Student: The target is the SseB protein N-terminal domain-containing protein from Sulfolobaceae: MDKELLNFLLNNEPQRIYKDDKYLEILNKLSEIDAKLQLLLKSKPNKSICEQILGKTYVIVSASEIDPKLHPSLFILDLDGEKVLVTFKDTIELLKMYFMIYKDQVEIKIPRRLTPLFGFLKKNGLIYLDHEDMTYKFV

The starting nanobody, numbered sequentially along its chain, is: QVQLQESGGGLVQPGGSLRLSCAASGSISENSLMGWYRQAPGKQREPVAISETDGRPGYAEPVKGRFTISRDNAQNKVYLQMNSLKPEDTAVYYCWLLDQRADTTSWGQGTQVTVSS

Here is the predicted structure of the unmutated complex.
């Protein structure tokens, strides 16, 4: 269970008995998220990596800690031969759609949850603004 | 888990119109982002339109002024009104949904749009 979501549930007290259905709905959604994460990882327990992705949208880990073949749903980008950036492939596809739609305005239009990933990619030269079509692209 | 089902595709003559619909089978949060992308045979996916949480649209350049995205949160649907269709618009059109609270993305099955005389 994601620690941030758990903290939200614990700090957001239920008000009424009819909210038991709301609690069950939230618990079911947490179970669905956990099952989806386990499917995405399909390997040895990587819950700490998965939890970090949920909290930060991406993580930087040692290349030796992750096998790309065991994680078909993860996007893994080599940084320097020792470290890799890891996020969900779906996150990358969504980011690319924002690049194409908003072009050079994407920095102010990007969803808040994607801002840390966009900033890291830009700061580290992993994406660039192609002046031919004014669209950010991966190197 | 939200499942997405597109409908409304078909064969239409150049200059014609189609309205695509995307129905979500599960509960959609108010903070969900929704949109459309398309893929023609032998080509890469390209985005078409984004509907922000407040309903403001974003459009890819090739469709600006011709396509209109809208959403009905009460019915868990997003629509794409496509006017002044061109042969270049021929593609399979897919909807997508980002649930920002759950940090999950769902992708639809696609509906074929063919613009030909």
């Amino acid at each position: 269970m994601d620690k941030e979501l758990l903290n939200f549930l614990l700090n957001n007290e239920p008000q009424r008995i009819y909210k038991d259905d709301k609690y069950l709905e939230i618990l079911n959604k947490l179970s669905e998220i956990d099952a989806k994460l386990q499917l995405l990882l399909k390997s040895k327990p990587n819950k700490s990596i998965c939890e970090q992705i949920l909290g930060k949208t991406y993580v930087i880990v040692s290349a030796s800690e992750i096998d790309p073949k065991l994680h078909p749903s993860l996007f893994i980008l080599d940084l320097d031969g020792e470290k890799v950036l890891v996020t969900f492939k779906d996150t990358i596809e969504l980011l690319k759609m924002y690049f194409m739609i908003y072009k050079d305005q994407v920095e102010i239009k990007i969803p808040r949850r994607l801002t840390p990933l966009f900033g890291f990619l830009k700061k580290n030269g992993l994406i660039y603004l192609d002046h031919e079509d004014m669209t950010y692209k991966f190197v | 888990q939200v499942q997405l089902q597109e409908s409304g595709g078909g064969l239409v003559q150049p200059g014609g119109s189609l309205r695509l619909s995307c129905a979500a089978s599960g509960s959609i949060s108010e903070n969900s982002l929704m949109g459309w992308y398309r893929q023609a045979p032998g080509k890469q996916r390209e985005p078409v339109a984004i509907s922000e949480t407040d309903g403001r649209p974003g459009y890819a350049e090739p469709v600006k002024g011709r396509f209109t995205i809208s959403r009905d949160n009460a019915q868990n649907k997003v629509y794409l009104q496509m006017n002044s269709l061109k042969p270049e618009d021929t593609a399979v059109y897919y909807c997508w949904l980002l649930d920002q609270r759950a940090d999950t993305t769902s992708w639809g099955q696609g509906t074929q749009v063919t613009v030909s005389s």

Tutor: However plausible they seem, the structures and binding effects here are computed, not measured.

Student: The first round changes binder leucine 33 to phenylalanine and threonine 105 to glycine. Does this variant bind more tightly than the starting design?

Tutor: Yes, it is predicted to bind more tightly, and it becomes the reference, the design we build on and compare against. Leu33 rests against target Pro111, while the larger Phe33 also reaches Leu94 and Tyr98. Thr105 has no stable contact, whereas the Gly105 backbone hydrogen bonds to target Asp90. This round alone cannot divide the credit.

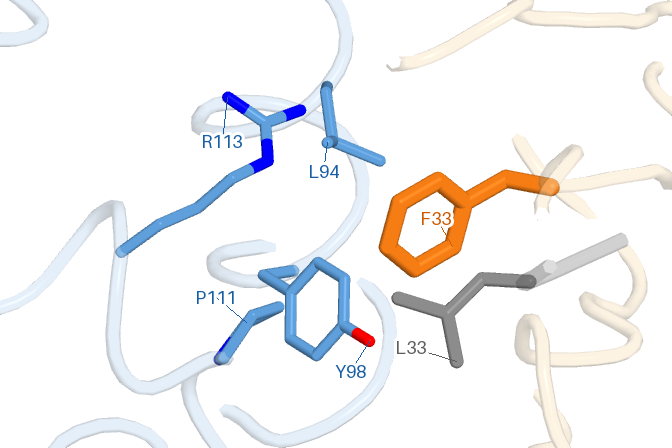
Leucine 33 to phenylalanine beside target Leu94, Tyr98, Pro111 and Arg113, with the old side chain gray, the new one orange and the target blue. Only one of the repeated predictions is pictured each time, with dashes for its possible hydrogen bonds; the text counts only contacts that most of the models share.

Student: What does tyrosine 59 to tryptophan do to target engagement?

Tutor: It is expected to weaken it, so the reference stands. Either ring only grazes target Ile101, and the contacts do not explain the loss.

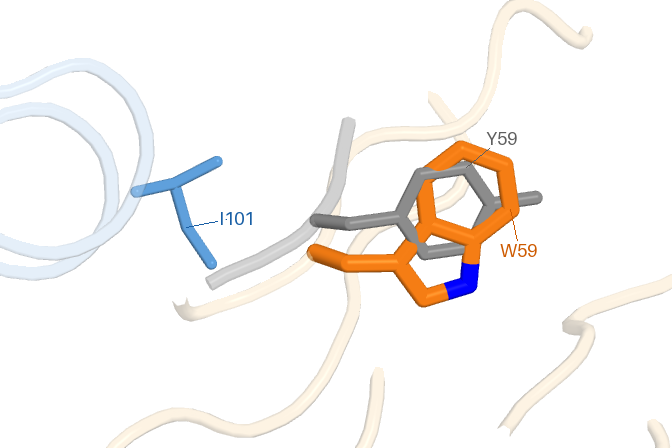
Tyrosine 59 to tryptophan near target Ile101.

Student: Is glutamate 52 to phenylalanine, with arginine 101 to alanine, neutral for binding?

Tutor: No, it is predicted to be very detrimental, with no reliable bound arrangement. In the reference, Glu52 hydrogen bonds to target Tyr98 and Tyr102, which a phenylalanine side chain cannot do. Binder Arg101 only brushes target Leu54, so losing Glu52 is the likelier cause, though neither replacement is tested alone.

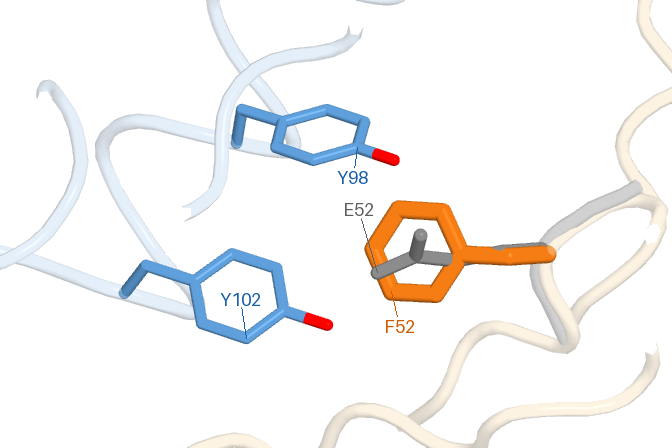
Glutamate 52 to phenylalanine, overlaid on the reference pose, with target Tyr98 and Tyr102.

Student: Suppose only variants that improve binding are worth making. Does glycine 105 to arginine qualify?

Tutor: It doesn't; predicted binding drops sharply, and the binder cannot be placed with confidence. Gly105 brings its backbone close enough to hydrogen bond to target Asp90. Arginine might seem a good partner for that acid, but there is probably too little room for so long a side chain.

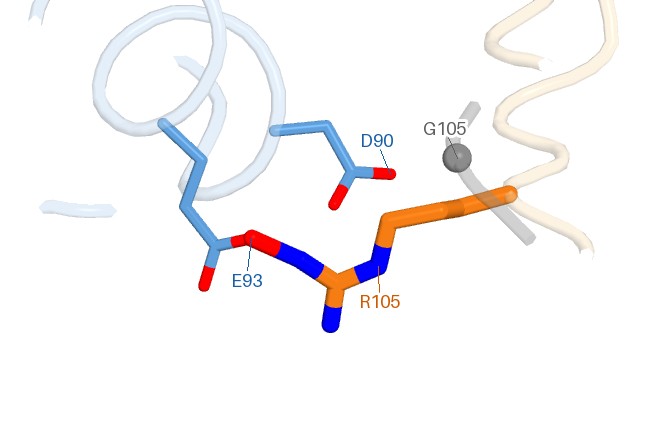
Glycine 105 to arginine beside target Asp90 and Glu93.

Student: If we change tyrosine 59 to glutamate, what happens to binding?

Tutor: Predicted binding increases, and this becomes the reference. Like the tyrosine, Glu59 hardly meets target Ile101. Elsewhere, binder Asp103 shifts its packing from target Phe88 to Thr91, and binder Pro47 eases off target Ile101. None of this clearly accounts for the gain.

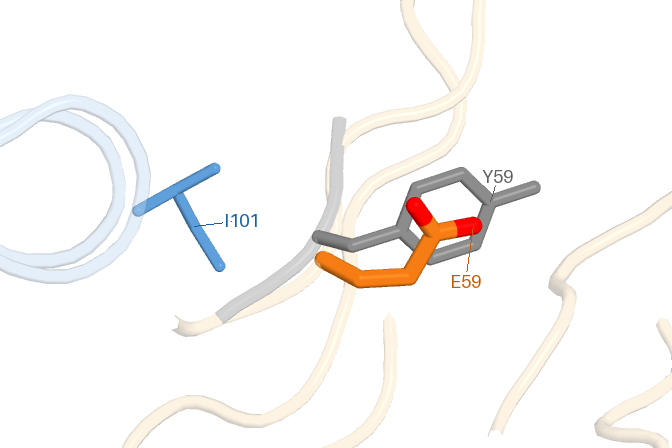
Tyrosine 59 to glutamate near target Ile101.

Student: Say we change glycine 35 to glutamine. Gain, loss or no real change?

Tutor: A large predicted loss, with no convincing complex. Gly35 lies just within reach of target Met97. A side chain here may crowd either the target or the binder's own neighboring residues.

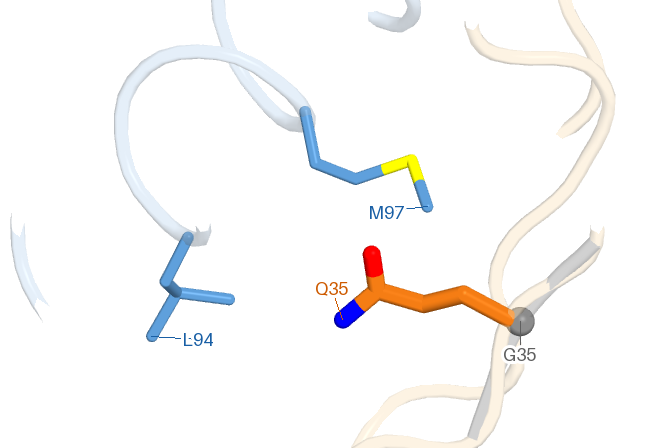
Glycine 35 to glutamine, overlaid on the reference pose, with target Leu94 and Met97.

Student: Does glutamine 100 to glutamate, with glycine 105 to leucine, give tighter binding than the reference?

Tutor: No, modelled binding is far weaker, and the binder's placement becomes uncertain. In the reference, Gln100 hydrogen bonds to target Arg113, and Gly105 to target Asp90. Glutamate could in principle pair with that arginine, so bulk at binder position 105 is the stronger suspect, given the earlier round there. The two effects are not separated, however.

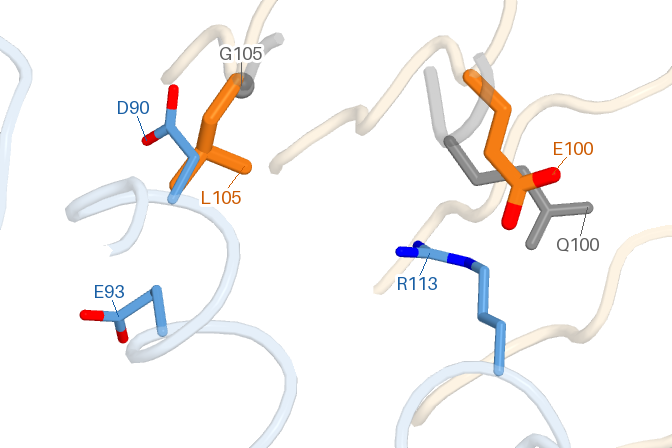
Glutamine 100 to glutamate and glycine 105 to leucine, overlaid on the reference pose, with target Asp90, Glu93 and Arg113.

Student: What is the consequence of aspartate 103 to glycine for engagement?

Tutor: Probably weaker engagement, by the prediction. Asp103 forms a salt bridge with target Arg113, and both touches and hydrogen bonds to target Thr91. Glycine, lacking a side chain, gives these up and merely skims target Leu54, Phe88 and Asp90. Binder Trp107 also loses its contact with target Glu93.

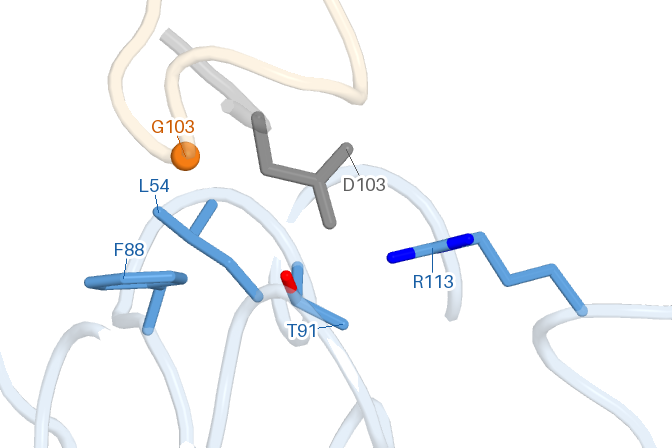
Aspartate 103 to glycine among target Leu54, Phe88, Thr91 and Arg113.

Student: Is proline 57 to serine, together with glycine 58 to aspartate, a neutral change?

Tutor: No, it is computed to be detrimental. Ser57 loses proline's faint contact with target Tyr102, while Asp58 presses against that ring, which glycine only brushes. Further away, binder Leu98 loses its packing against target Leu94, as does binder Asp103 against target Thr91. Proline and glycine both have unusual backbone preferences, so either replacement may disturb the loop's shape.

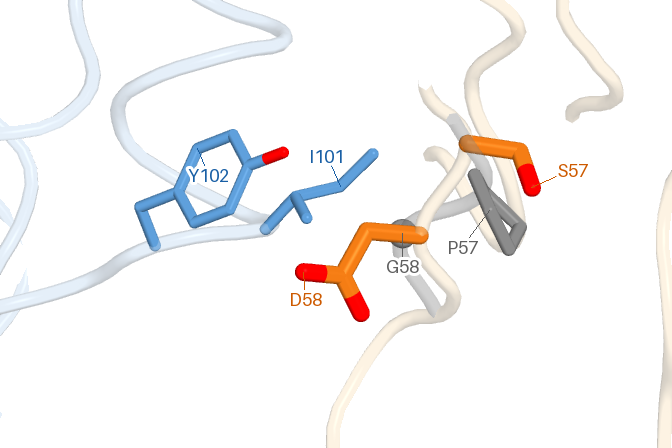
Proline 57 to serine and glycine 58 to aspartate near target Ile101 and Tyr102.

Student: Does aspartate 103 to leucine qualify as an improvement?

Tutor: It doesn't; predicted binding is about flat, so Asp103 stays. Leucine gives up the salt bridge and the contacts with target Thr91, but lies against target Phe88 and Arg113. The backbones of binder Gln100 and Arg101 also gain hydrogen bonds to that arginine. Since glycine loses ground and leucine does not, these new contacts seem able to stand in for the charge pair.

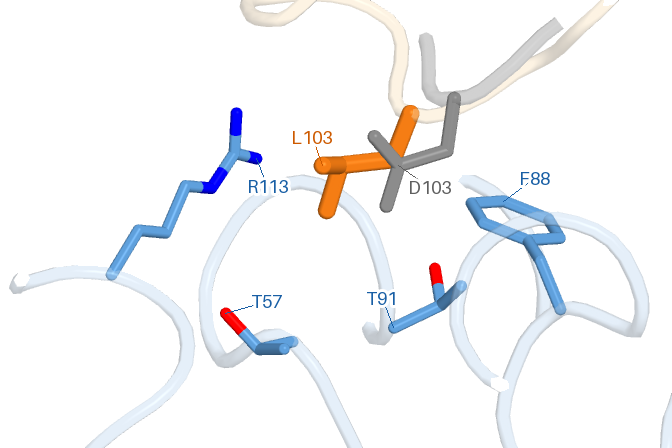
Aspartate 103 to leucine among target Thr57, Phe88, Thr91 and Arg113.

Student: What happens to binding if we change leucine 98 to phenylalanine?

Tutor: It is predicted to increase, giving a new reference. Binder Leu98 contacts target Asp90 and Leu94; Phe98 keeps both and adds Thr91, so the broader ring plausibly covers this helix better. Binder Pro47, Trp96 and Gln100 gain packing against target Ile101, Glu93 and Arg113, respectively, although binder Asp103 lets go of Thr91.

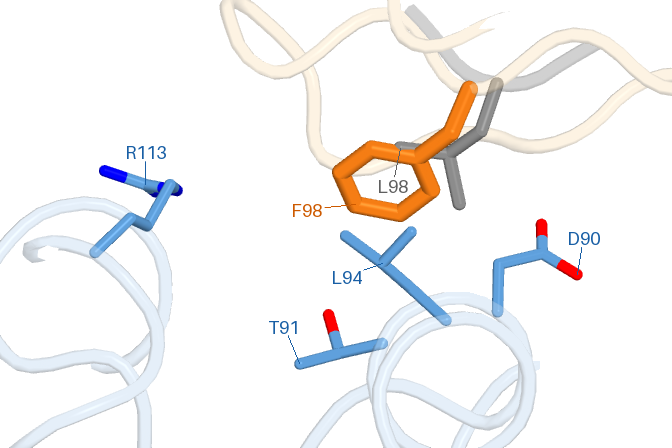
Leucine 98 to phenylalanine beside target Asp90, Thr91, Leu94 and Arg113.

Student: Say we combine glycine 58 to glutamate with glycine 105 to tyrosine. Gain, loss or no real change?

Tutor: A large computed loss, leaving no dependable picture of the complex. Gly58 only grazes target Ile101 and Tyr102, while Gly105 supplies the backbone bond to target Asp90. Crowding by tyrosine would fit the other bulky replacements at binder position 105, but Glu58 may contribute too.

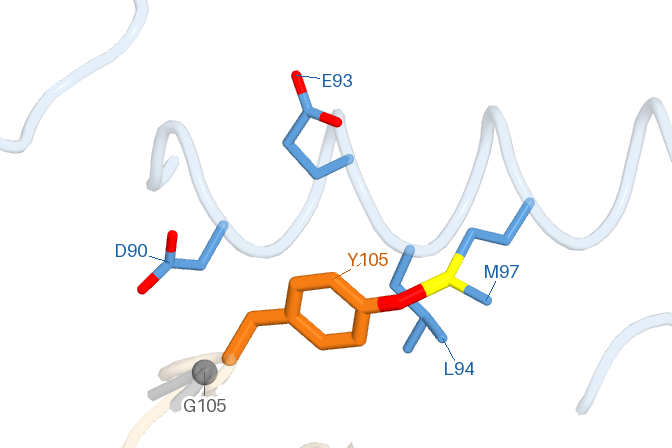
Glycine 105 to tyrosine beside target Asp90, Glu93, Leu94 and Met97.

Student: Does returning phenylalanine 33 to leucine make binding tighter than in the reference?

Tutor: No, it is predicted to be less tight, so Phe33 stays. The ring spans target Leu94, Tyr98 and Pro111, whereas leucine now keeps only Tyr98. Binder Gln100 also stops resting against target Arg113. This isolates one replacement from the first round and supports a benefit from the ring itself.

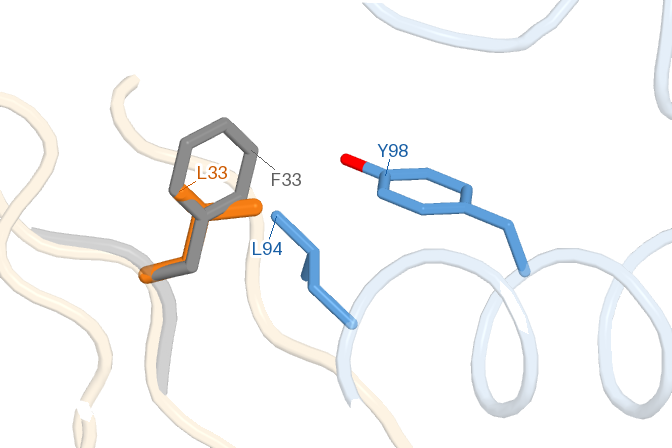
Phenylalanine 33 to leucine, with the reference overlaid on the variant's pose, beside target Leu94 and Tyr98.

Student: What should glycine 35 to aspartate do to engagement?

Tutor: It is expected to weaken it greatly, and no trustworthy bound structure emerges. Gly35 makes only a glancing contact with target Met97, yet both neutral glutamine and charged aspartate fare badly here. That suggests a tight space unsuited to either polar side chain.

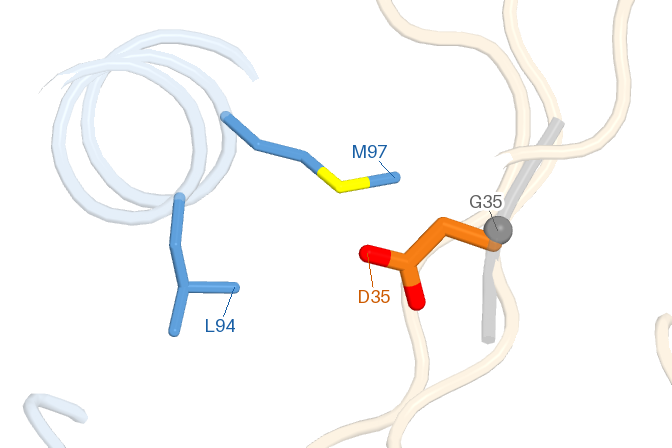
Glycine 35 to aspartate, overlaid on the reference pose, with target Leu94 and Met97.

Student: Is arginine 101 to glutamate, with threonine 104 to arginine, neutral for binding?

Tutor: Yes, it is predicted to be roughly neutral, and the reference is unchanged. Before and after, binder position 101 scarcely reaches target Leu54, and position 104 scarcely reaches target Asp90. Both seem peripheral, though opposing effects could cancel.

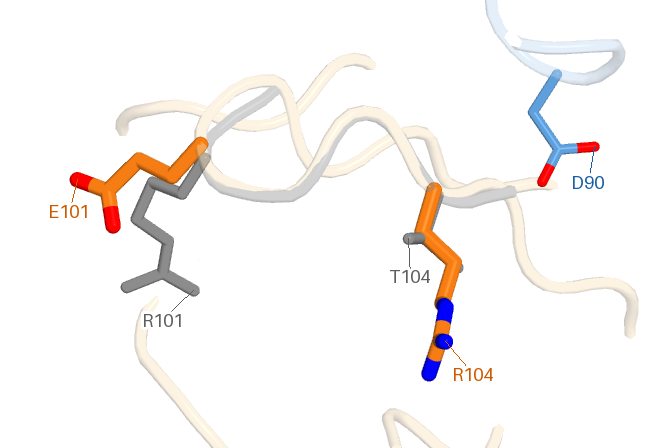
Arginine 101 to glutamate and threonine 104 to arginine, with target Asp90.

Student: Which design comes out best overall?

Tutor: The one carrying leucine 33 to phenylalanine, tyrosine 59 to glutamate, leucine 98 to phenylalanine and threonine 105 to glycine. It is predicted to bind far better than the start, with a confidently modelled interface.

Its sequence is: QVQLQESGGGLVQPGGSLRLSCAASGSISENSFMGWYRQAPGKQREPVAISETDGRPGEAEPVKGRFTISRDNAQNKVYLQMNSLKPEDTAVYYCWLFDQRADTGSWGQGTQVTVSS

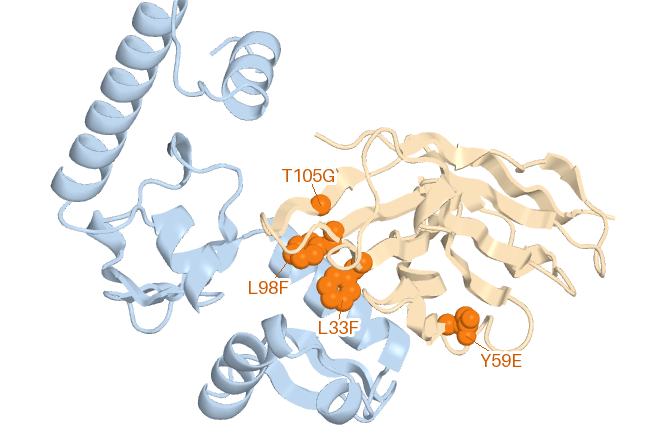
The final complex, with the target pale blue, the binder pale orange and the side chains that differ from the start as orange spheres.

Student: So what does this target want from a binder?

Tutor: The predictions favor broad hydrophobic cover of the target's helical face around Leu94, Met97 and Tyr98. Phenylalanine serves better than leucine at binder positions 33 and 98, alongside Tyr37, Pro47, Ile50 and Trp96, which make contact but are never varied.

They also favor keeping polar partners: binder Glu52 for the target's Tyr98 and Tyr102, and the Gly105 backbone for its Asp90. Binder position 103 appears to need a side chain that engages target Arg113, by charge or by packing. At binder position 59, glutamate is preferred to either aromatic residue, for unclear reasons.

The predictions argue against polar side chains in place of binder Gly35, bulk at 105 and glycine at 103. Less certainly, because those replacements come in pairs, they also discourage phenylalanine at 52 and disturbing Pro57 and Gly58.